Student: What surface of the target does this antibody cover?

Tutor: A largely hydrophobic patch of helices and neighbouring loops on a NifU C-terminal domain-containing protein of the NIF FeS cluster assembly system, from the Parcubacteria group. Every structure and binding outcome here is computed, not measured.

Student: The target sequence is: MDVEKEIEQVLVSVRPMLALHRGGVDFVSYDAETKTANLRLTGTCQGCPLADLTLKEGIQDILRQKVAAVERVEAVS

The starting antibody Fv is: VH: QVQLQESGPGLVKPSQTLSLTCSFSGFSLSTQGVGVGWIRQPSGKGLEWLAHIDWNDDKYYNPSLKSRLTISKDTSKNQVSLKITSVTAADTAVYFCARIELFGDKLSSWGQGTLVTVSS VL: DIQMTQSTSSLSASVGDRVTITCRASQSVDNNVNWYQQKPGKAVKLLIYWSFVLQSGVPSRFSGSGSGTDYTLTISSLQQEDFATYFCQQGNPETSTFGQGTKLEIK

The predicted pose of the binder on its target:
């Protein structure tokens, strides 16, 4: 299965919860060399690197369990 | 190292206002994506969520109790307060505060709880 | 509003047993279900969040699963320290609710 499709399927599942907090998430890129999904946090967390620690760690835990090709998540602007 | 501790009056008379304070360490409400919530448990019963307040001062209240609840924070003191007006015997419970993490609104660390008894 | 129902209030088991505790939501909750352990005299402990993600520091014998309205907490080989009350919680900030709890007792 396409890794980017697998990542997007996970993001679709978490977006309703993020929206309750006026937040969102976009997929930006996947780096196969570092096994990193690069995401953009939007809304409440936009442009604030400290807020994404909780969101990134939660999304990272899910992606690591659901998408074998993903080991970490990074928030990009 | 994350620690939360509840403090309250122990005993409150009916019709009065119950005031609770959560003092915490190991994290700050200046950190985005976190909050503090209040949960209560009457003796021998389940857990009931009351309210929470997050780092950006958004407040959420249990709809069945909202008219009686006020939550507030003092970020510089690492404290969150809850007031419950017009108490009755039904408000007798152990009151907990807990750290909330935005993802899933999970209650990742809890205090030990403080008993509040409403009695004449 | 969403109600969380734990239909079993008490469950008896022996050390070494595989135990399953169930929680049903009154409508679909998209895996936003958390599980907690409560023991007398101890702080309540988060075990599982997002229905299946193990909280850091929680033993791997605990697991969670489910989708839609039906969610479970499983203990694969029960240990003496696992006798406690377990609560599910729906993690919606506007309607957050707990199940009634399931007390796991020594058989």
């Amino acid at each position: 299965m396409d890794v980017e499709k697998e990542i997007e399927q996970v993001l679709v599942s978490v977006r309703p919860m993020l929206a309750l907090h006026r937040g969102g998430v976009d997929f930006v890129s996947y780096d196969a060399e570092t096994k990193t999904a690069n995401l953009r946090l939007t809304g409440t967390c936009q442009g604030c690197p400290l807020a994404d620690l909780t969101l990134k760690e939660g999304i990272q835990d899910i992606l690591r369990q659901k998408v074998a090709a993903v080991e970490r998540v990074e928030a990009v602007s | 190292q994350v620690q939360l501790q509840e403090s309250g009056p122990g005993l409150v008379k009916p019709s009065q206002t119950l005031s609770l304070t959560c003092s915490f360490s190991g994290f700050s409400l200046s950190t985005q994506g976190v909050g503090v919530g209040w949960i209560r448990q009457p003796s021998g019963k389940g857990l009931e969520w009351l309210a929470h307040i997050d780092w950006n001062d958004d407040k959420y209240y249990n709809p069945s109790l909202k008219s009686r609840l006020t939550i507030s924070k003092d970020t510089s003191k690492n404290q969150v307060s809850l007031k419950i007006t017009s108490v009755t015997a039904a408000d007798t419970a152990v009151y907990f505060c807990a750290r909330i993490e935005l993802f899933g609104d999970k209650l990742s660390s809890w205090g030990q709880g403080t008993l509040v008894t409403v009695s004449s | 509003d969403i109600q969380m129902t734990q239909s079993t209030s008490s469950l008896s088991a022996s050390v070494g047993d595989r135990v399953t505790i169930t929680c049903r939501a009154s409508q679909s909750v998209d895996n936003n279900v958390n599980w907690y352990q409560q023991k007398p005299g101890k702080a309540v402990k988060l075990l599982i969040y997002w229905s299946f993600v193990l909280q850091s520091g929680v033993p791997s014998r605990f697991s969670g699963s489910g989708s839609g309205t039906d969610y479970t907490l499983t203990i694969s080989s029960l240990q003496q320290e696992d006798f406690a009350t377990y609560f599910c919680q729906q993690g919606n900030p506007e309607t957050s609710t707990f199940g009634q709890g399931t007390k796991l007792e020594i058989k």

How are residues labelled?

Tutor: HC and LC mark the antibody's heavy and light chains, each numbered sequentially.

Student: Predict the consequence of LC V53R for target engagement.

Tutor: Probably much weaker engagement. LC Val53, in CDR-L2, rests against target Asp61. Arginine might seem a natural partner for aspartate, but the variant has no reliable pose. Its long side chain may not fit.

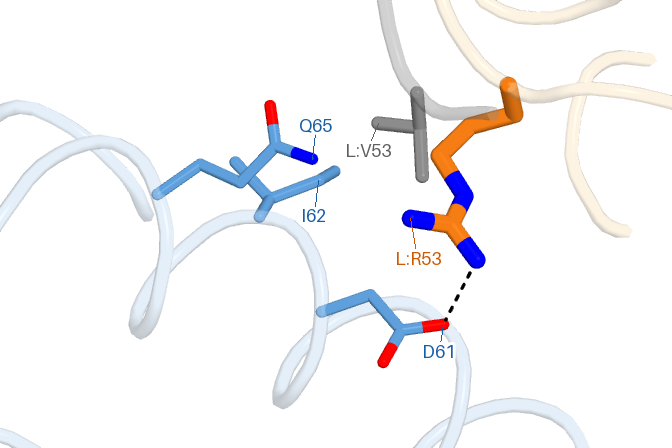
LC V53R near target Asp61, Ile62 and Gln65, with the old side chain gray, the new one orange and target residues blue. The close-ups each come from a single predicted structure, whose polar contacts are dashed; the description keeps to bonds found in a majority of the models.

Student: What does LC F52R do to binding?

Tutor: Nothing notable; predicted binding holds steady. In CDR-L2, LC Phe52 lies against target Ile62, Gln65 and Lys66, whereas arginine finds no lasting partner. The pose shifts, and a new hydrogen bond from the HC Leu102 backbone to target His21 may help compensate. Phenylalanine stays.

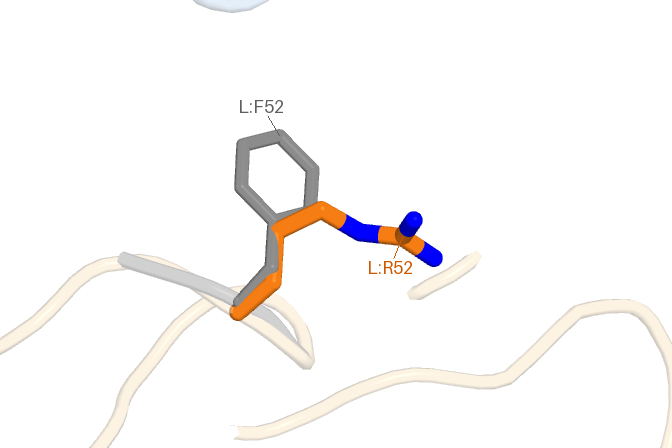
LC F52R, with the old binder laid onto the new pose.

Student: Say what HC Q32S does to the interaction with the target.

Tutor: The interaction is expected to hold. HC Gln32, in CDR-H1, touches target Cys48 and Ala51. The shorter serine keeps only the alanine contact, apparently at little cost, and is not adopted.

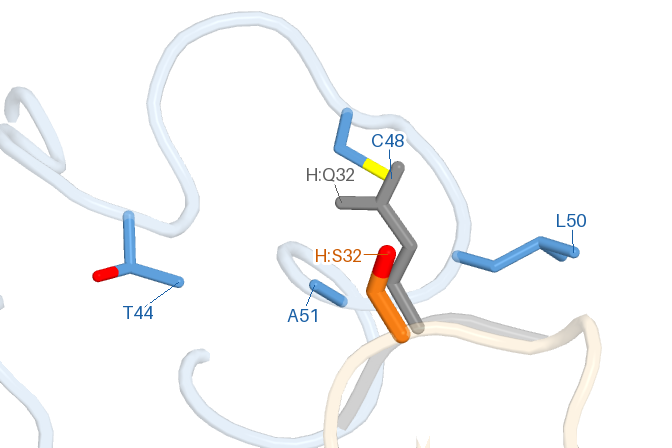
HC Q32S near target Cys48, Leu50 and Ala51.

Student: Predict the consequence of HC L102P for engagement.

Tutor: Probably weaker engagement. HC Leu102, in CDR-H3, meets target His21 and Leu55; proline meets target Thr54 instead. The pose moves, breaking the salt bridge from HC Asp58 to target Arg22. Proline's constrained backbone may suit this loop poorly.

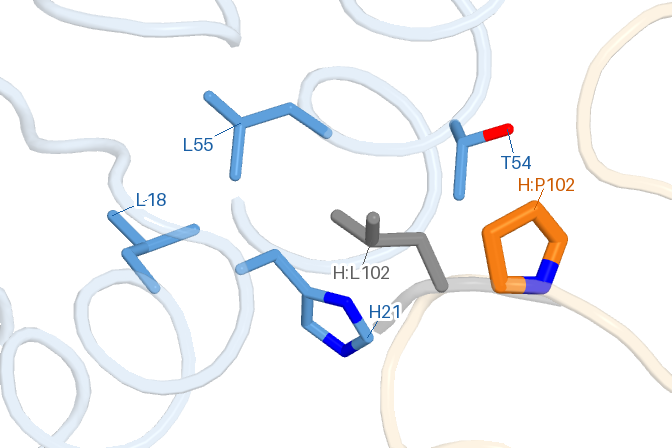
HC L102P near target His21, Thr54 and Leu55.

Student: What do HC Q32Y and HC F103N together do to binding?

Tutor: They greatly weaken predicted binding, leaving no dependable pose. HC Phe103, in CDR-H3, normally nestles among target Val14, Met17, Gly58, Ile59 and Ile62. Small, polar asparagine seems ill suited to that greasy site, though the bulky tyrosine in CDR-H1 could share the blame.

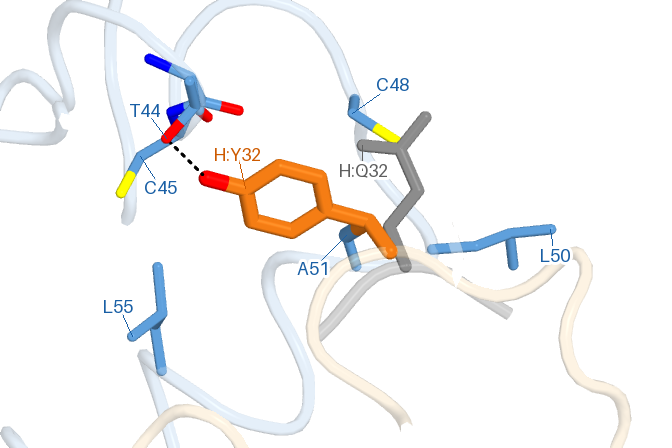
HC Q32Y near target Cys45, Cys48 and Ala51.

Student: Say what HC W55S with HC L102A does to the interaction.

Tutor: The pair tightens the modelled interaction and gives the best design so far. In CDR-H2, serine gives up tryptophan's contact with target Thr44. HC Ala102 loses target Leu55 but still touches target His21, now also hydrogen-bonding to it through the backbone. Less bulk may let the loops settle, but neither replacement can be credited alone.

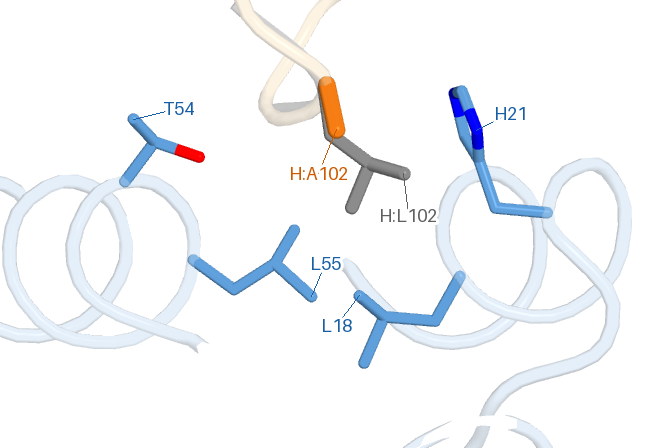
HC L102A near target Leu18, His21 and Leu55.

Student: Predict the consequence of HC E101Q with LC N32V.

Tutor: Probably much weaker engagement. HC Glu101, in CDR-H3, rests on target Thr54, while glutamine holds no stable contact. In CDR-L1, LC Asn32 grazes target Met17, and valine grazes target Leu20 instead. Losing two polar links, HC Asp58 to target Arg22 and LC Tyr49 to target Asp61, may contribute.

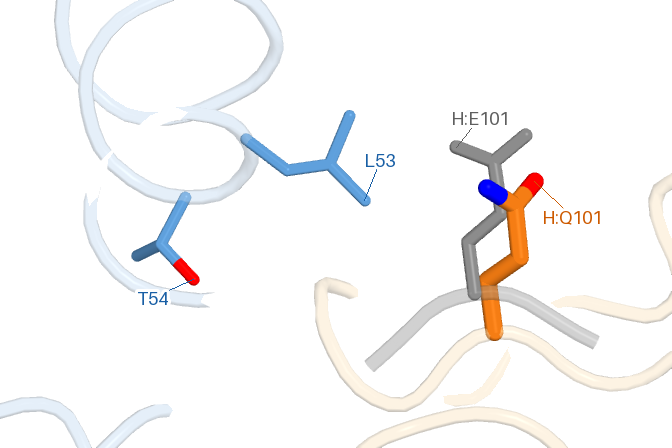
HC E101Q near target Leu53 and Thr54.

Student: What does HC Q32S do to binding in the current design?

Tutor: Predicted binding again holds steady. Here HC Gln32 has no persistent contact to lose, and serine only brushes target Cys48 and Leu50. Glutamine stays.

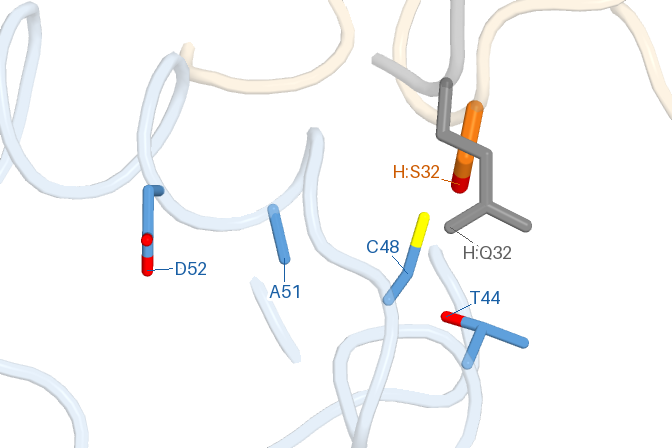
HC Q32S near target Cys48, Ala51 and Asp52.

Student: Say what HC Y60I does to the interaction.

Tutor: It loosens the computed interaction. HC Tyr60, in CDR-H2, just reaches target Arg22; isoleucine does not, and the HC Asp58 salt bridge to that arginine disappears. The ring may support its neighbours more than its faint contact suggests.

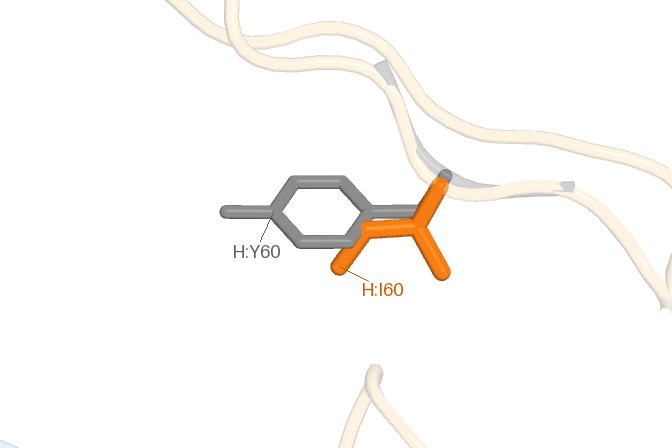
HC Y60I, with the old binder laid onto the new pose.

Student: Predict the consequence of HC E101Q alone.

Tutor: Probably weaker engagement. The neutral glutamine trades contact with target Thr54 for a hydrogen bond to target Glu57, but the pose shifts and the polar links to target Arg22 and Asp61 vanish again. The setback is smaller than with LC N32V included, suggesting that the valine adds harm in that pair.

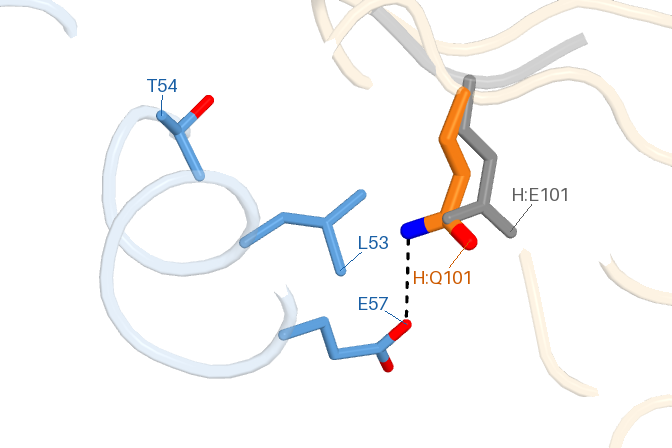
HC E101Q near target Leu53, Thr54 and Glu57.

Student: What does LC G91A do to binding?

Tutor: It strengthens predicted binding and is carried forward. Neither residue at this CDR-L3 position makes lasting target contact, so the effect looks indirect, perhaps through a stiffer loop. In the shifted pose, HC Gln32 hydrogen-bonds to the backbones of target Cys45 and Cys48, and HC Gly33 bonds backbone to backbone with target Pro49. The polar links to target Arg22 and Asp61 go here too, so they appear dispensable.

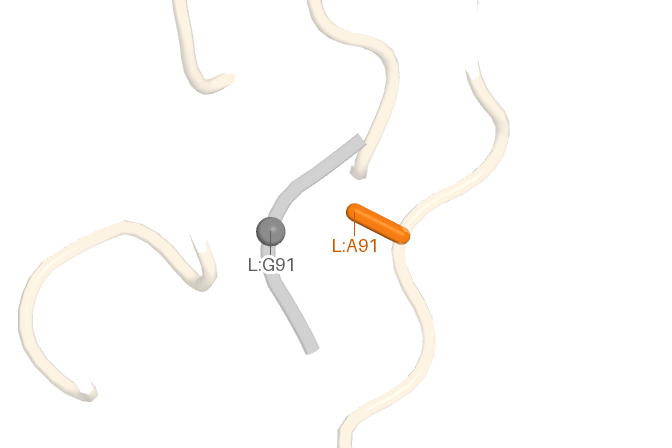
Close-up of LC G91A.

Student: Say what LC S56H does to the interaction.

Tutor: Nothing notable; the modelled interaction holds. LC Ser56, in CDR-L2, has no regular target partner, and histidine merely skims target Asp61. The HC Gln32 bond to target Cys45 drops out without evident cost. Serine stays.

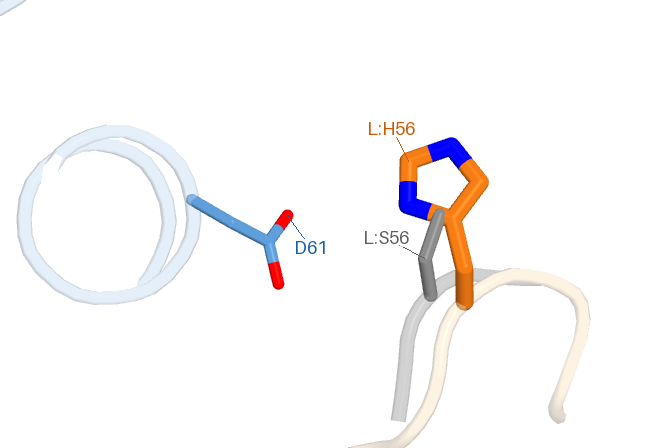
LC S56H near target Asp61.

Student: Predict the consequence of LC S56Y for engagement.

Tutor: Probably no change. Like serine, tyrosine makes no sustained contact, so the ring seems to add nothing and is not kept.

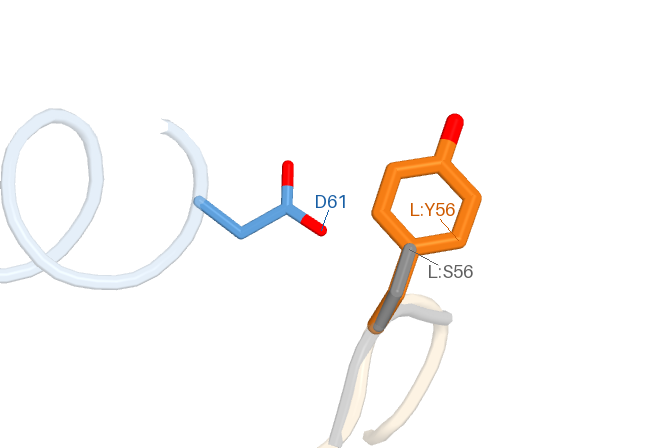
LC S56Y near target Asp61.

Student: What does LC W50L do to binding?

Tutor: It is predicted to strengthen binding, and joins the best design so far. LC Trp50, in CDR-L2, hydrogen-bonds to the target Ser13 backbone and covers target Val14, Pro16, Met17 and Leu20. Leucine keeps only the methionine, while LC Asp30 gains target Pro16 and LC Phe52 gains target Ile62. A smaller hydrophobic residue may let its neighbours seat better, though the contacts alone do not explain the gain.

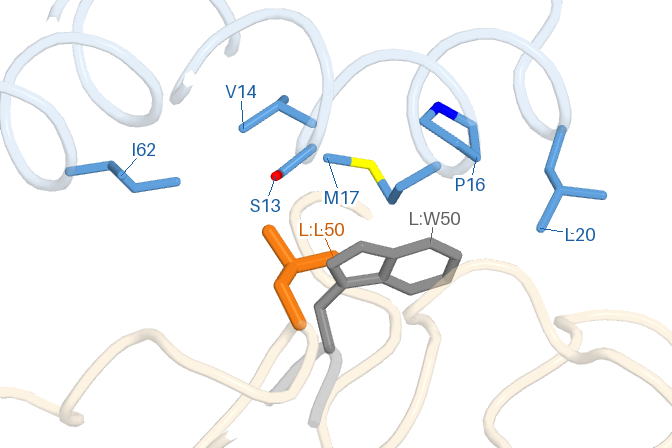
LC W50L near target Ser13, Val14, Pro16, Met17 and Leu20.

Student: Say what HC F103L with LC N31Y does to the interaction.

Tutor: Together they loosen the predicted interaction. Leucine retains target Met17 and Gly58 but loses target Leu50, Leu55, Ile59 and Ile62, and the HC Ala102 bond to target His21 breaks. In CDR-L1, tyrosine leans on target Ser13, which asparagine only grazes. An underfilled hydrophobic site is a plausible cause, but the two effects cannot be separated.

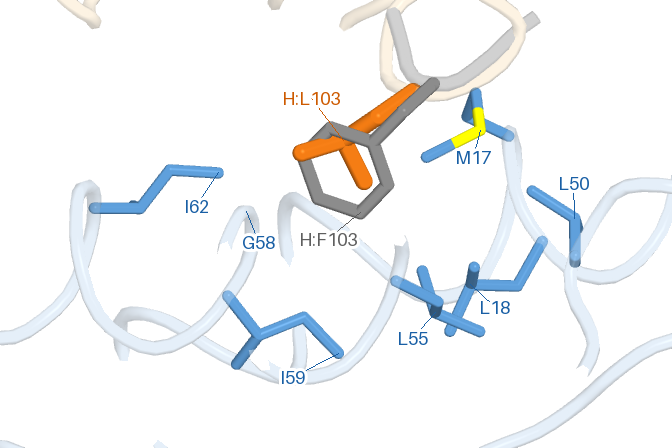
HC F103L near target Met17, Leu50, Leu55, Gly58, Ile59 and Ile62.

Student: Predict the consequence of HC A102L for engagement.

Tutor: Probably no change, so alanine stays. Leucine rests on target His21 where alanine rests on target Leu50, and both make the backbone hydrogen bond to that histidine. Small size seems unnecessary here, which cautions against crediting alanine for the earlier paired gain.

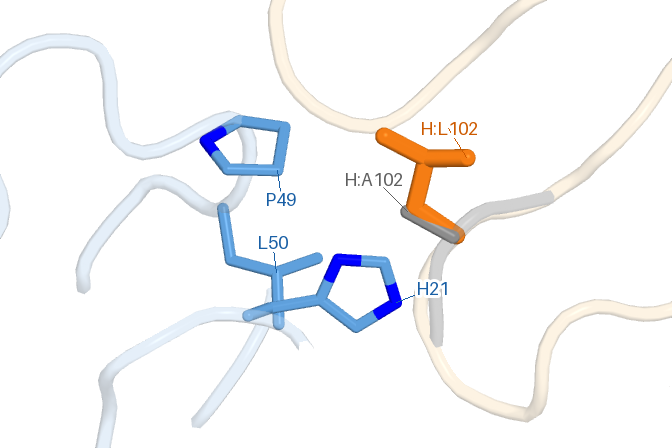
HC A102L near target His21, Pro49 and Leu50.

Student: Which design is best overall?

Tutor: The one carrying HC W55S, HC L102A, LC G91A and LC W50L. It is predicted to bind far better than the start, with a confidently modelled interface.

Its sequence is: VH: QVQLQESGPGLVKPSQTLSLTCSFSGFSLSTQGVGVGWIRQPSGKGLEWLAHIDSNDDKYYNPSLKSRLTISKDTSKNQVSLKITSVTAADTAVYFCARIEAFGDKLSSWGQGTLVTVSS VL: DIQMTQSTSSLSASVGDRVTITCRASQSVDNNVNWYQQKPGKAVKLLIYLSFVLQSGVPSRFSGSGSGTDYTLTISSLQQEDFATYFCQQANPETSTFGQGTKLEIK

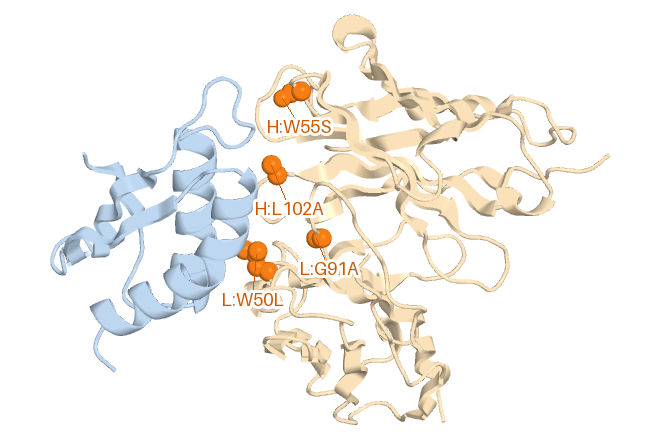
The final complex, with the target pale blue, the binder pale orange and side chains that differ from the start as orange spheres.

Student: What does this target want from a binder?

Tutor: The predictions favor a large hydrophobic ring at HC 103, amid target Met17, Leu50, Leu55, Gly58, Ile59 and Ile62, although both replacements there come paired with others. Beside it they favor modest hydrophobic residues: LC Leu50 on target Met17 and LC Val53 on target Ile62. Hydrogen bonds surround that core, from HC Asp105 and the HC 102 backbone to target His21, and from HC Gln32, Gly33 and Asn56 to the target backbone at Gly47 through Pro49.

They also favor alanine over glycine at LC 91 and keeping HC Glu101 and HC Tyr60, while HC 102 accepts alanine or leucine and LC 56 is tolerant. They argue against arginine at LC 53, proline at HC 102, and choosing tryptophan at LC 50 simply because it touches more of the target.